The target was the DUF1828 domain-containing protein from Lapidilactobacillus dextrinicus.

Target sequence: MQTITKQTTIRWVKQRLKHGNFKQITLLTFKKDRQIIINDDDGLFSLDEQGYQQVSYTDLDQQAVIKLLKKLLVVEFPRSHTIYVQVIEK

Starting minibinder sequence: NNAVPLTGAEERVLALFREIVAKYANPEDRETFSRIIEIIANSSKTRAQVIQRIRDAAGDIIDLLREEGKDAQARRYIRELERLVRGLQ

A model of the two together, with the target as the first chain:
């Protein structure tokens, strides 16, 4: 399972959104007890938050995904310096 | 509001979370954990969800103390938190 740092997560996700080279990105806490799932549905994104909050967000453009992800990393990954990443590619 | 009310024991744990966070967390972490505490208190729909969220937050708070080098200073808080959380289940 690939890892990225919390500090580089936003840049990493921006690159993936720009290239459109994934069906699903899953970001997991180090303990794998919480996760954020980003889906690409033909260029329109959804995000599933599964942690302290259990919320689904739909019809997101790239900028909305990034704005939302910045907010959710604070709440869901408060002490995670390393984030596990799973990518399902197109 | 469909949240389940906290028990006295659960309220005591959240009070301890608030005390630890106020005493040891930097301002950014204080804001984050205050929001997490409010989620637990106001948004949990089942008893099991309250308990699981409390366990998750306790782990994150203990990790905060260790990463900030405050775990020795806060040893009594950590011991009490672990005791109270164990008593929930």

All structures and binding effects described here were predicted by computation, and none was measured.

The first design, Arg53Trp, was expected to hurt binding. In the binder's third helix, Arg53 had packed against target Tyr52 and hydrogen-bonded to its backbone. With tryptophan, the complex could not be modelled reliably, possibly because the rigid, bulky ring did not fit where a flexible chain had.

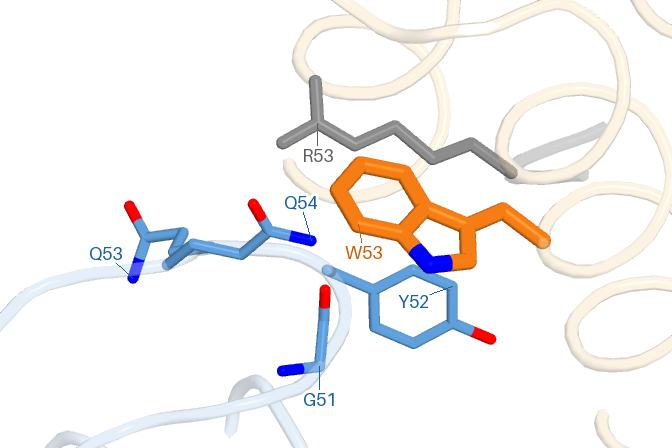
Arg53Trp near target Gly51, Tyr52, Gln53 and Gln54, with the old side chain in gray, the new one in orange and target residues in blue. These views use one predicted model apiece and draw its polar contacts as dashes; a bond that most other predictions lack is treated as absent in the text.

Glu67Arg, in the same helix, was also expected to hurt. Glu67 had formed a salt bridge with target Arg79 and a hydrogen bond with target His81, packing against both. The variant had no dependable placement, consistent with repulsion between the new positive charge and Arg79.

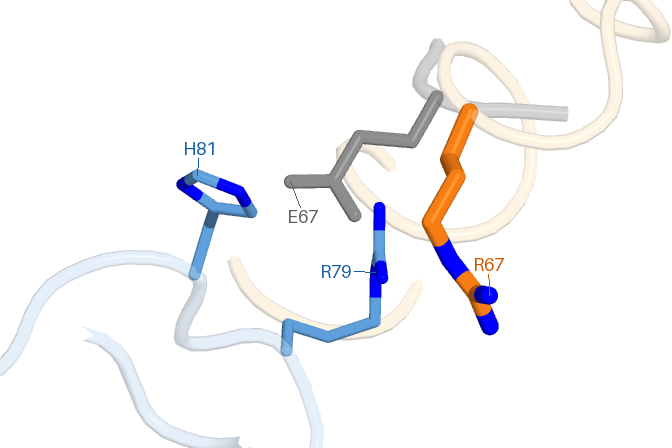
Glu67Arg beside target Arg79 and His81.

Arg53Met was expected to make little difference, so the starting design remained the parent sequence. Methionine kept the packing on target Tyr52 but gave up the backbone hydrogen bond, and binder Gln49 lost its hydrogen bond to target Gln54. Together with the tryptophan result, this suggested that a slender, flexible chain mattered more at position 53 than charge.

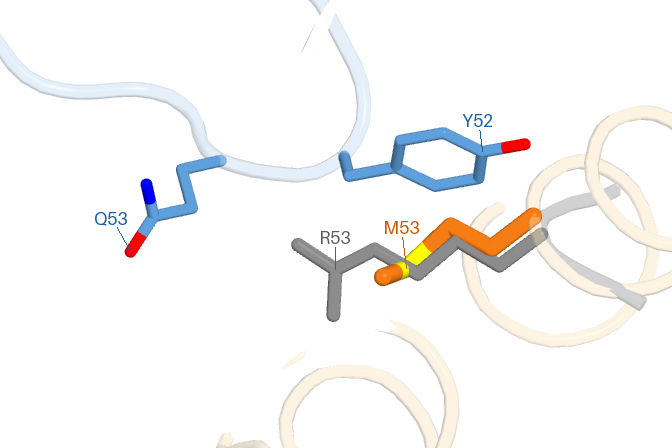
Arg53Met beside target Tyr52 and Gln53.

Asp29Glu, in the second helix, was expected to help and was carried forward. Asp29 had formed a salt bridge with target Arg79, whereas the longer glutamate made no steady contact in this model. Elsewhere, binder Thr32 gained a hydrogen bond to the backbone of target Val74 and packing on Pro78, and binder Asp63 gained a salt bridge with Arg79. Some packing on Arg79 and Tyr52 was lost. The benefit may have come from this rearrangement, since the new side chain's own contacts did not explain it.

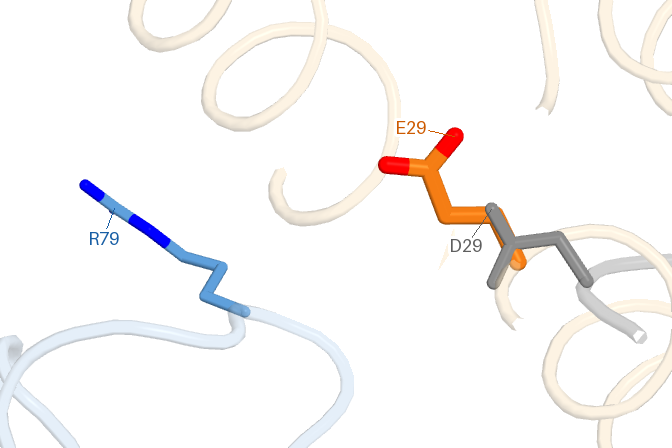
Asp29Glu near target Arg79.

Shortening a nearby acid, Glu31Asp, was expected to hurt. Glu31 had rested against target Val74, but aspartate made no lasting contact, and binder Arg53 also lost its packing on target Tyr52. Glutamate's extra methylene probably supplied the reach to touch the valine.

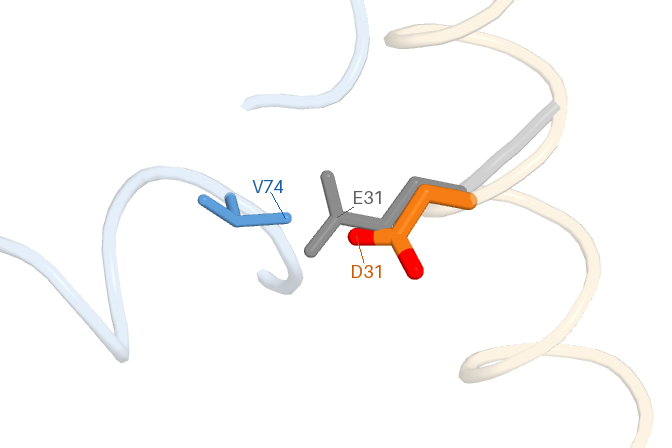
Glu31Asp near target Val74.

Asp60Glu was expected to hurt severely. From the third helix, Asp60 had formed a salt bridge with target Arg34, hydrogen-bonded to Tyr52 and packed on Pro78. The glutamate variant yielded no trustworthy complex. Because the charge was unchanged, these interactions appeared to need the carboxylate at precisely aspartate's distance from the helix.

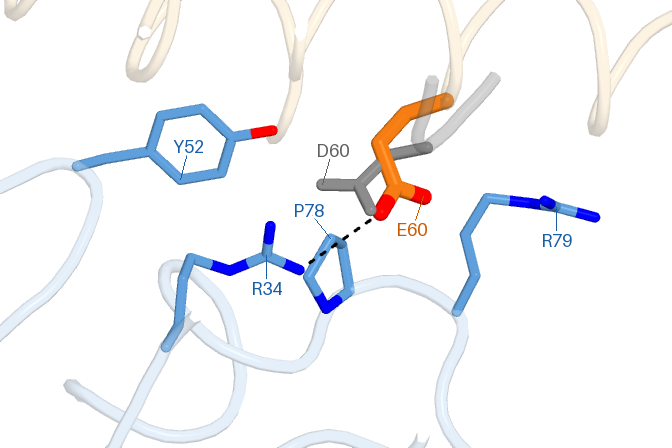
Asp60Glu among target Arg34, Tyr52, Pro78 and Arg79.

Arg35Tyr, in the second helix, was likewise expected to hurt greatly. Like arginine, tyrosine packed on target Val75, and it added a hydrogen bond to target Gln53. However, binder Thr32 lost its contacts with the Val74 backbone and Pro78. The ring may have displaced the helix, although these changes did not fully account for so large a penalty.

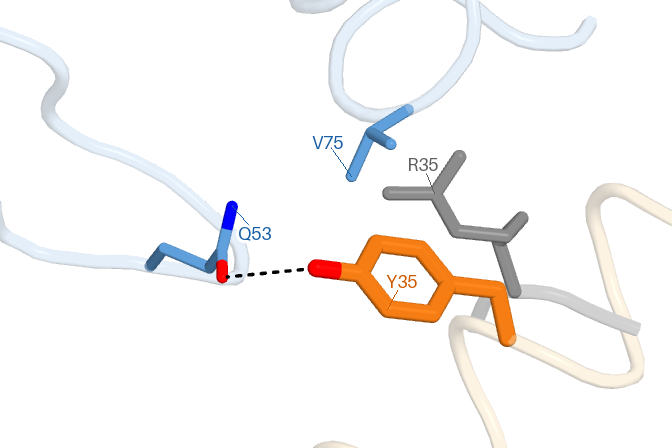
Arg35Tyr beside target Gln53 and Val75.

At the next position, Ile36Leu was expected to hurt badly. Ile36 had packed against target Tyr52, and with leucine the binder's placement became uncertain. The two residues share size and hydrophobicity, so the site seemed to depend on isoleucine's shape, which branches closer to the backbone.

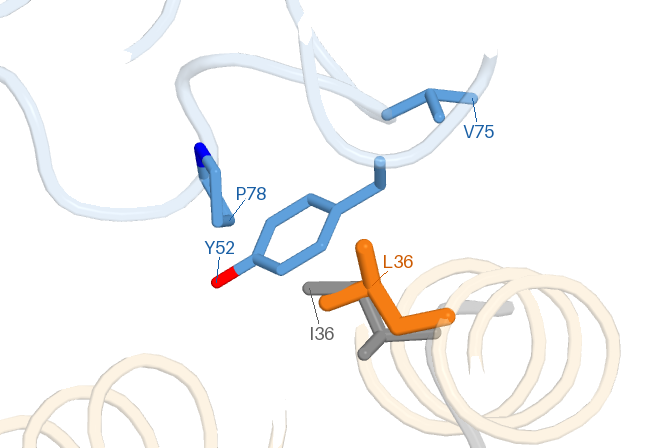
Ile36Leu among target Tyr52, Val75 and Pro78.

Arg35His was expected to hurt by a wide margin. Where arginine had lain against target Val75, histidine gave no reliable binding arrangement. Both rings tried here fared poorly, suggesting a need for arginine's long, flexible chain, its positive charge, or both.

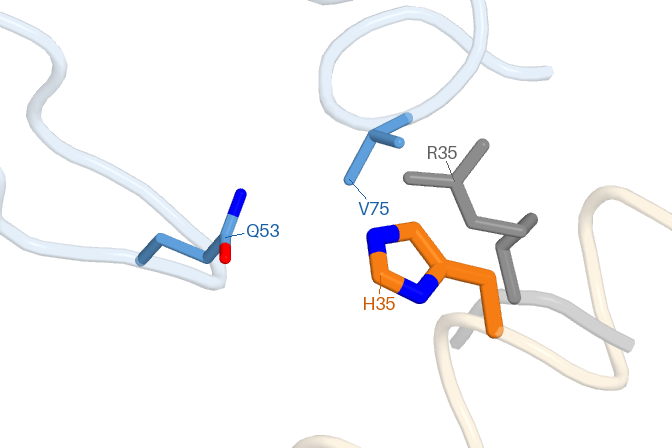
Arg35His near target Gln53 and Val75.

Asp56Phe, in the third helix, was expected to help greatly and joined the parent sequence. Asp56 had touched target Tyr52 but sat close to the like charge of target Asp33. Phenylalanine kept the backbone hydrogen bond to Tyr52 and packed across target Asp33, Arg34, Gly51 and Tyr52. Relief of repulsion and broader packing plausibly outweighed the loss of binder Thr32's hydrogen bond to target Val74.

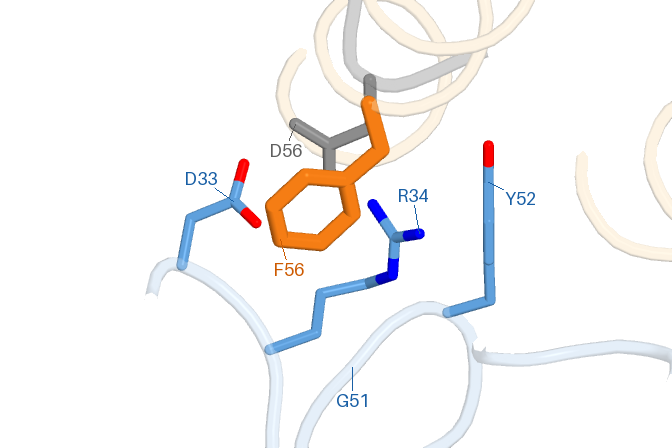
Asp56Phe among target Asp33, Arg34, Gly51 and Tyr52.

Gln73Glu was expected to help, and it too was retained. Neither residue at this position in the fourth helix made steady contact with the target, so contacts did not explain the gain. An effect on the binder's own fold or a longer-range attraction to the target's basic residues was possible.

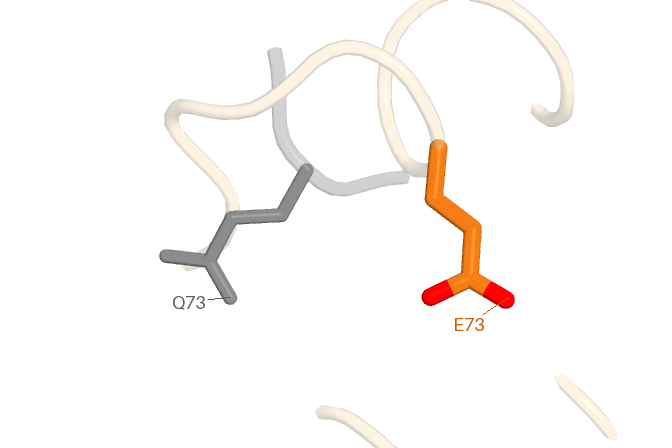
Gln73Glu, with no target residue close enough to be drawn.

Glu29Gln was expected to leave binding about the same and was not kept. In the model of the current parent sequence, Glu29 did form a salt bridge with target Arg79. Glutamine replaced it with hydrogen bonds to Arg79 and the backbone of Pro78, while binder Phe33 gained packing on Pro78. A neutral polar group thus appeared able to stand in for the acid.

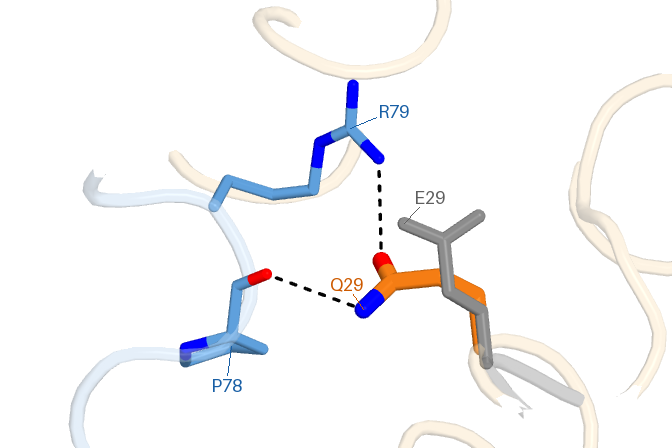
Glu29Gln beside target Pro78 and Arg79.

Phe56Met was also expected to have little effect, and phenylalanine stayed. Methionine packed on the same target residues, Asp33, Arg34, Gly51 and Tyr52, and preserved the backbone hydrogen bond. The earlier gain therefore probably came from replacing an acid with a sizeable nonpolar group, with no need for an aromatic ring.

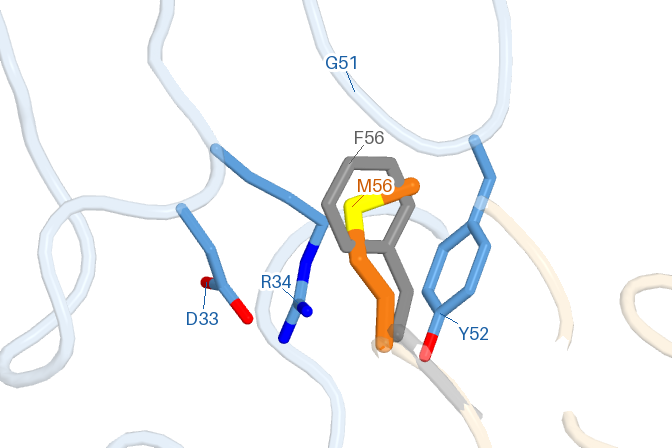
Phe56Met among target Asp33, Arg34, Gly51 and Tyr52.

Leu64Arg, in the third helix, was expected to hurt substantially. Leu64 had packed against target Arg79, and the variant could not be positioned with confidence. The substitution likely traded a nonpolar support for a repelling charge, echoing Glu67Arg.

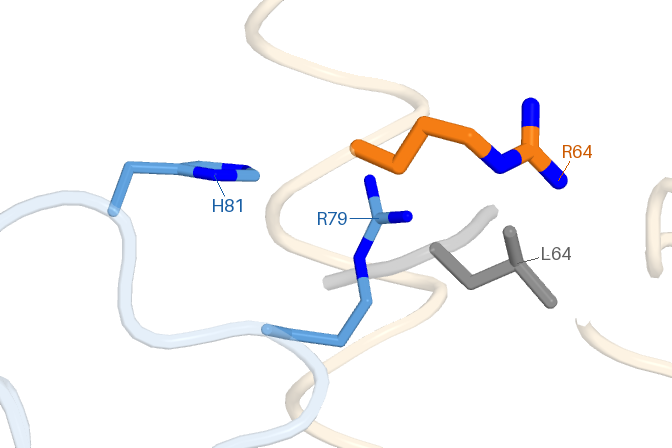
Leu64Arg near target Arg79 and His81, with the variant laid onto the parent sequence's pose.

The reversion Glu29Asp was expected to be neutral and was not adopted. Aspartate kept the salt bridge with target Arg79, and binder Phe33 gained packing on target Pro78. Glutamate's earlier advantage thus seemed to depend on the surrounding sequence, which now included Phe56 and Glu73.

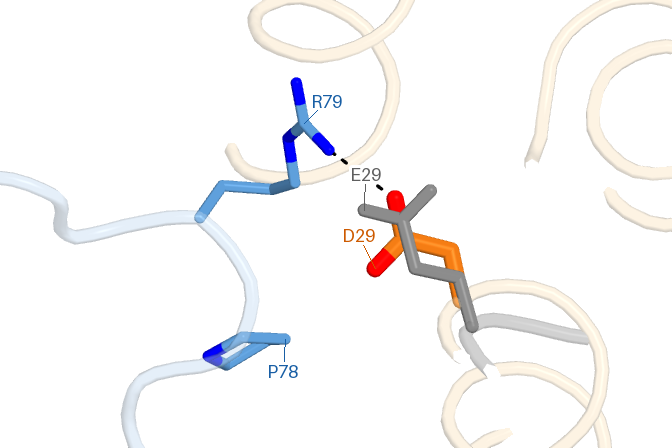
Glu29Asp beside target Pro78 and Arg79.

Glu29Tyr was expected to hurt heavily. The salt bridge with target Arg79 disappeared, and tyrosine only grazed Pro78, Arg79 and Ser80. Binder Thr32, Phe33 and Ile36 gained packing on Pro78, but binder Glu68 lost its own salt bridge with Arg79. Since glutamine had been tolerated, the likely cause was a bulky ring that disturbed the polar contacts around Arg79, more than the missing charge.

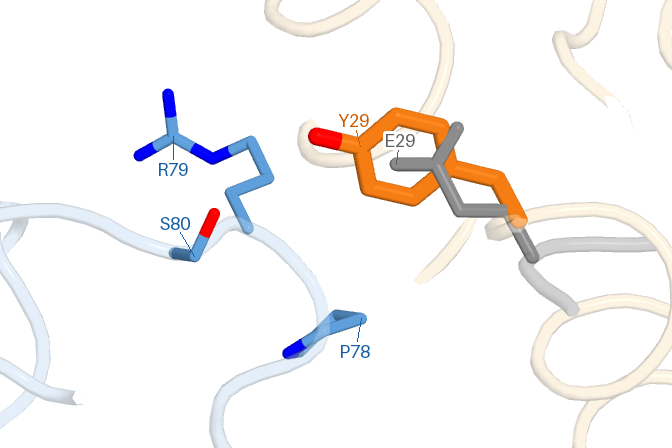
Glu29Tyr near target Pro78, Arg79 and Ser80.

The best design carried Asp29Glu + Asp56Phe + Gln73Glu. It was predicted to bind far better than the starting design, with a confidently modelled interface.

Final sequence: NNAVPLTGAEERVLALFREIVAKYANPEERETFSRIIEIIANSSKTRAQVIQRIRFAAGDIIDLLREEGKDAEARRYIRELERLVRGLQ

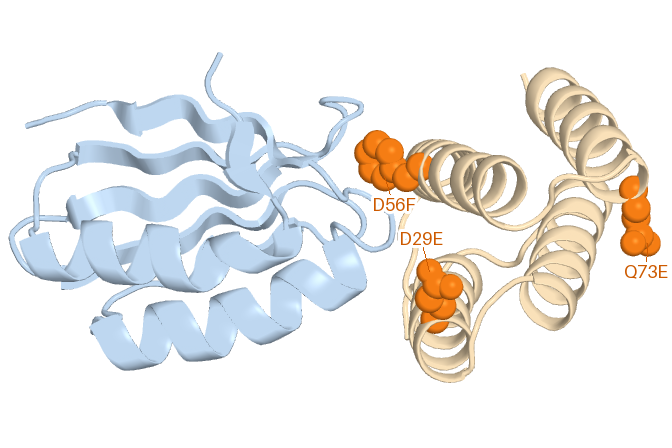
The final complex, with the target in pale blue, the binder in pale orange and the side chains that differ from the start as orange spheres.

Overall, the predictions favored a binder whose second and third helices gripped the target loops bearing Tyr52 and Arg79. Around Tyr52, they favored isoleucine at binder position 36, a slender arginine or methionine at 53, and phenylalanine or methionine at 56, opposite target Asp33. Position 60 called for aspartate, linking target Arg34 and Tyr52. Around Arg79, they favored leucine at 64, glutamate at 67, and glutamate, aspartate or glutamine at 29. Binder Ala57, Asp63 and Glu68 also contacted Tyr52, Lys31 and Arg79, respectively, but were never varied. Toward target Val74 and Val75, the longer Glu31 and Arg35 were preferred, as was Glu73 away from the interface.

The predictions disfavored positive charge facing target Arg79, an acid beside target Asp33, and the rings tried at binder positions 29, 35 and 53. They also argued against seemingly conservative changes of length or branching at positions 31, 36 and 60.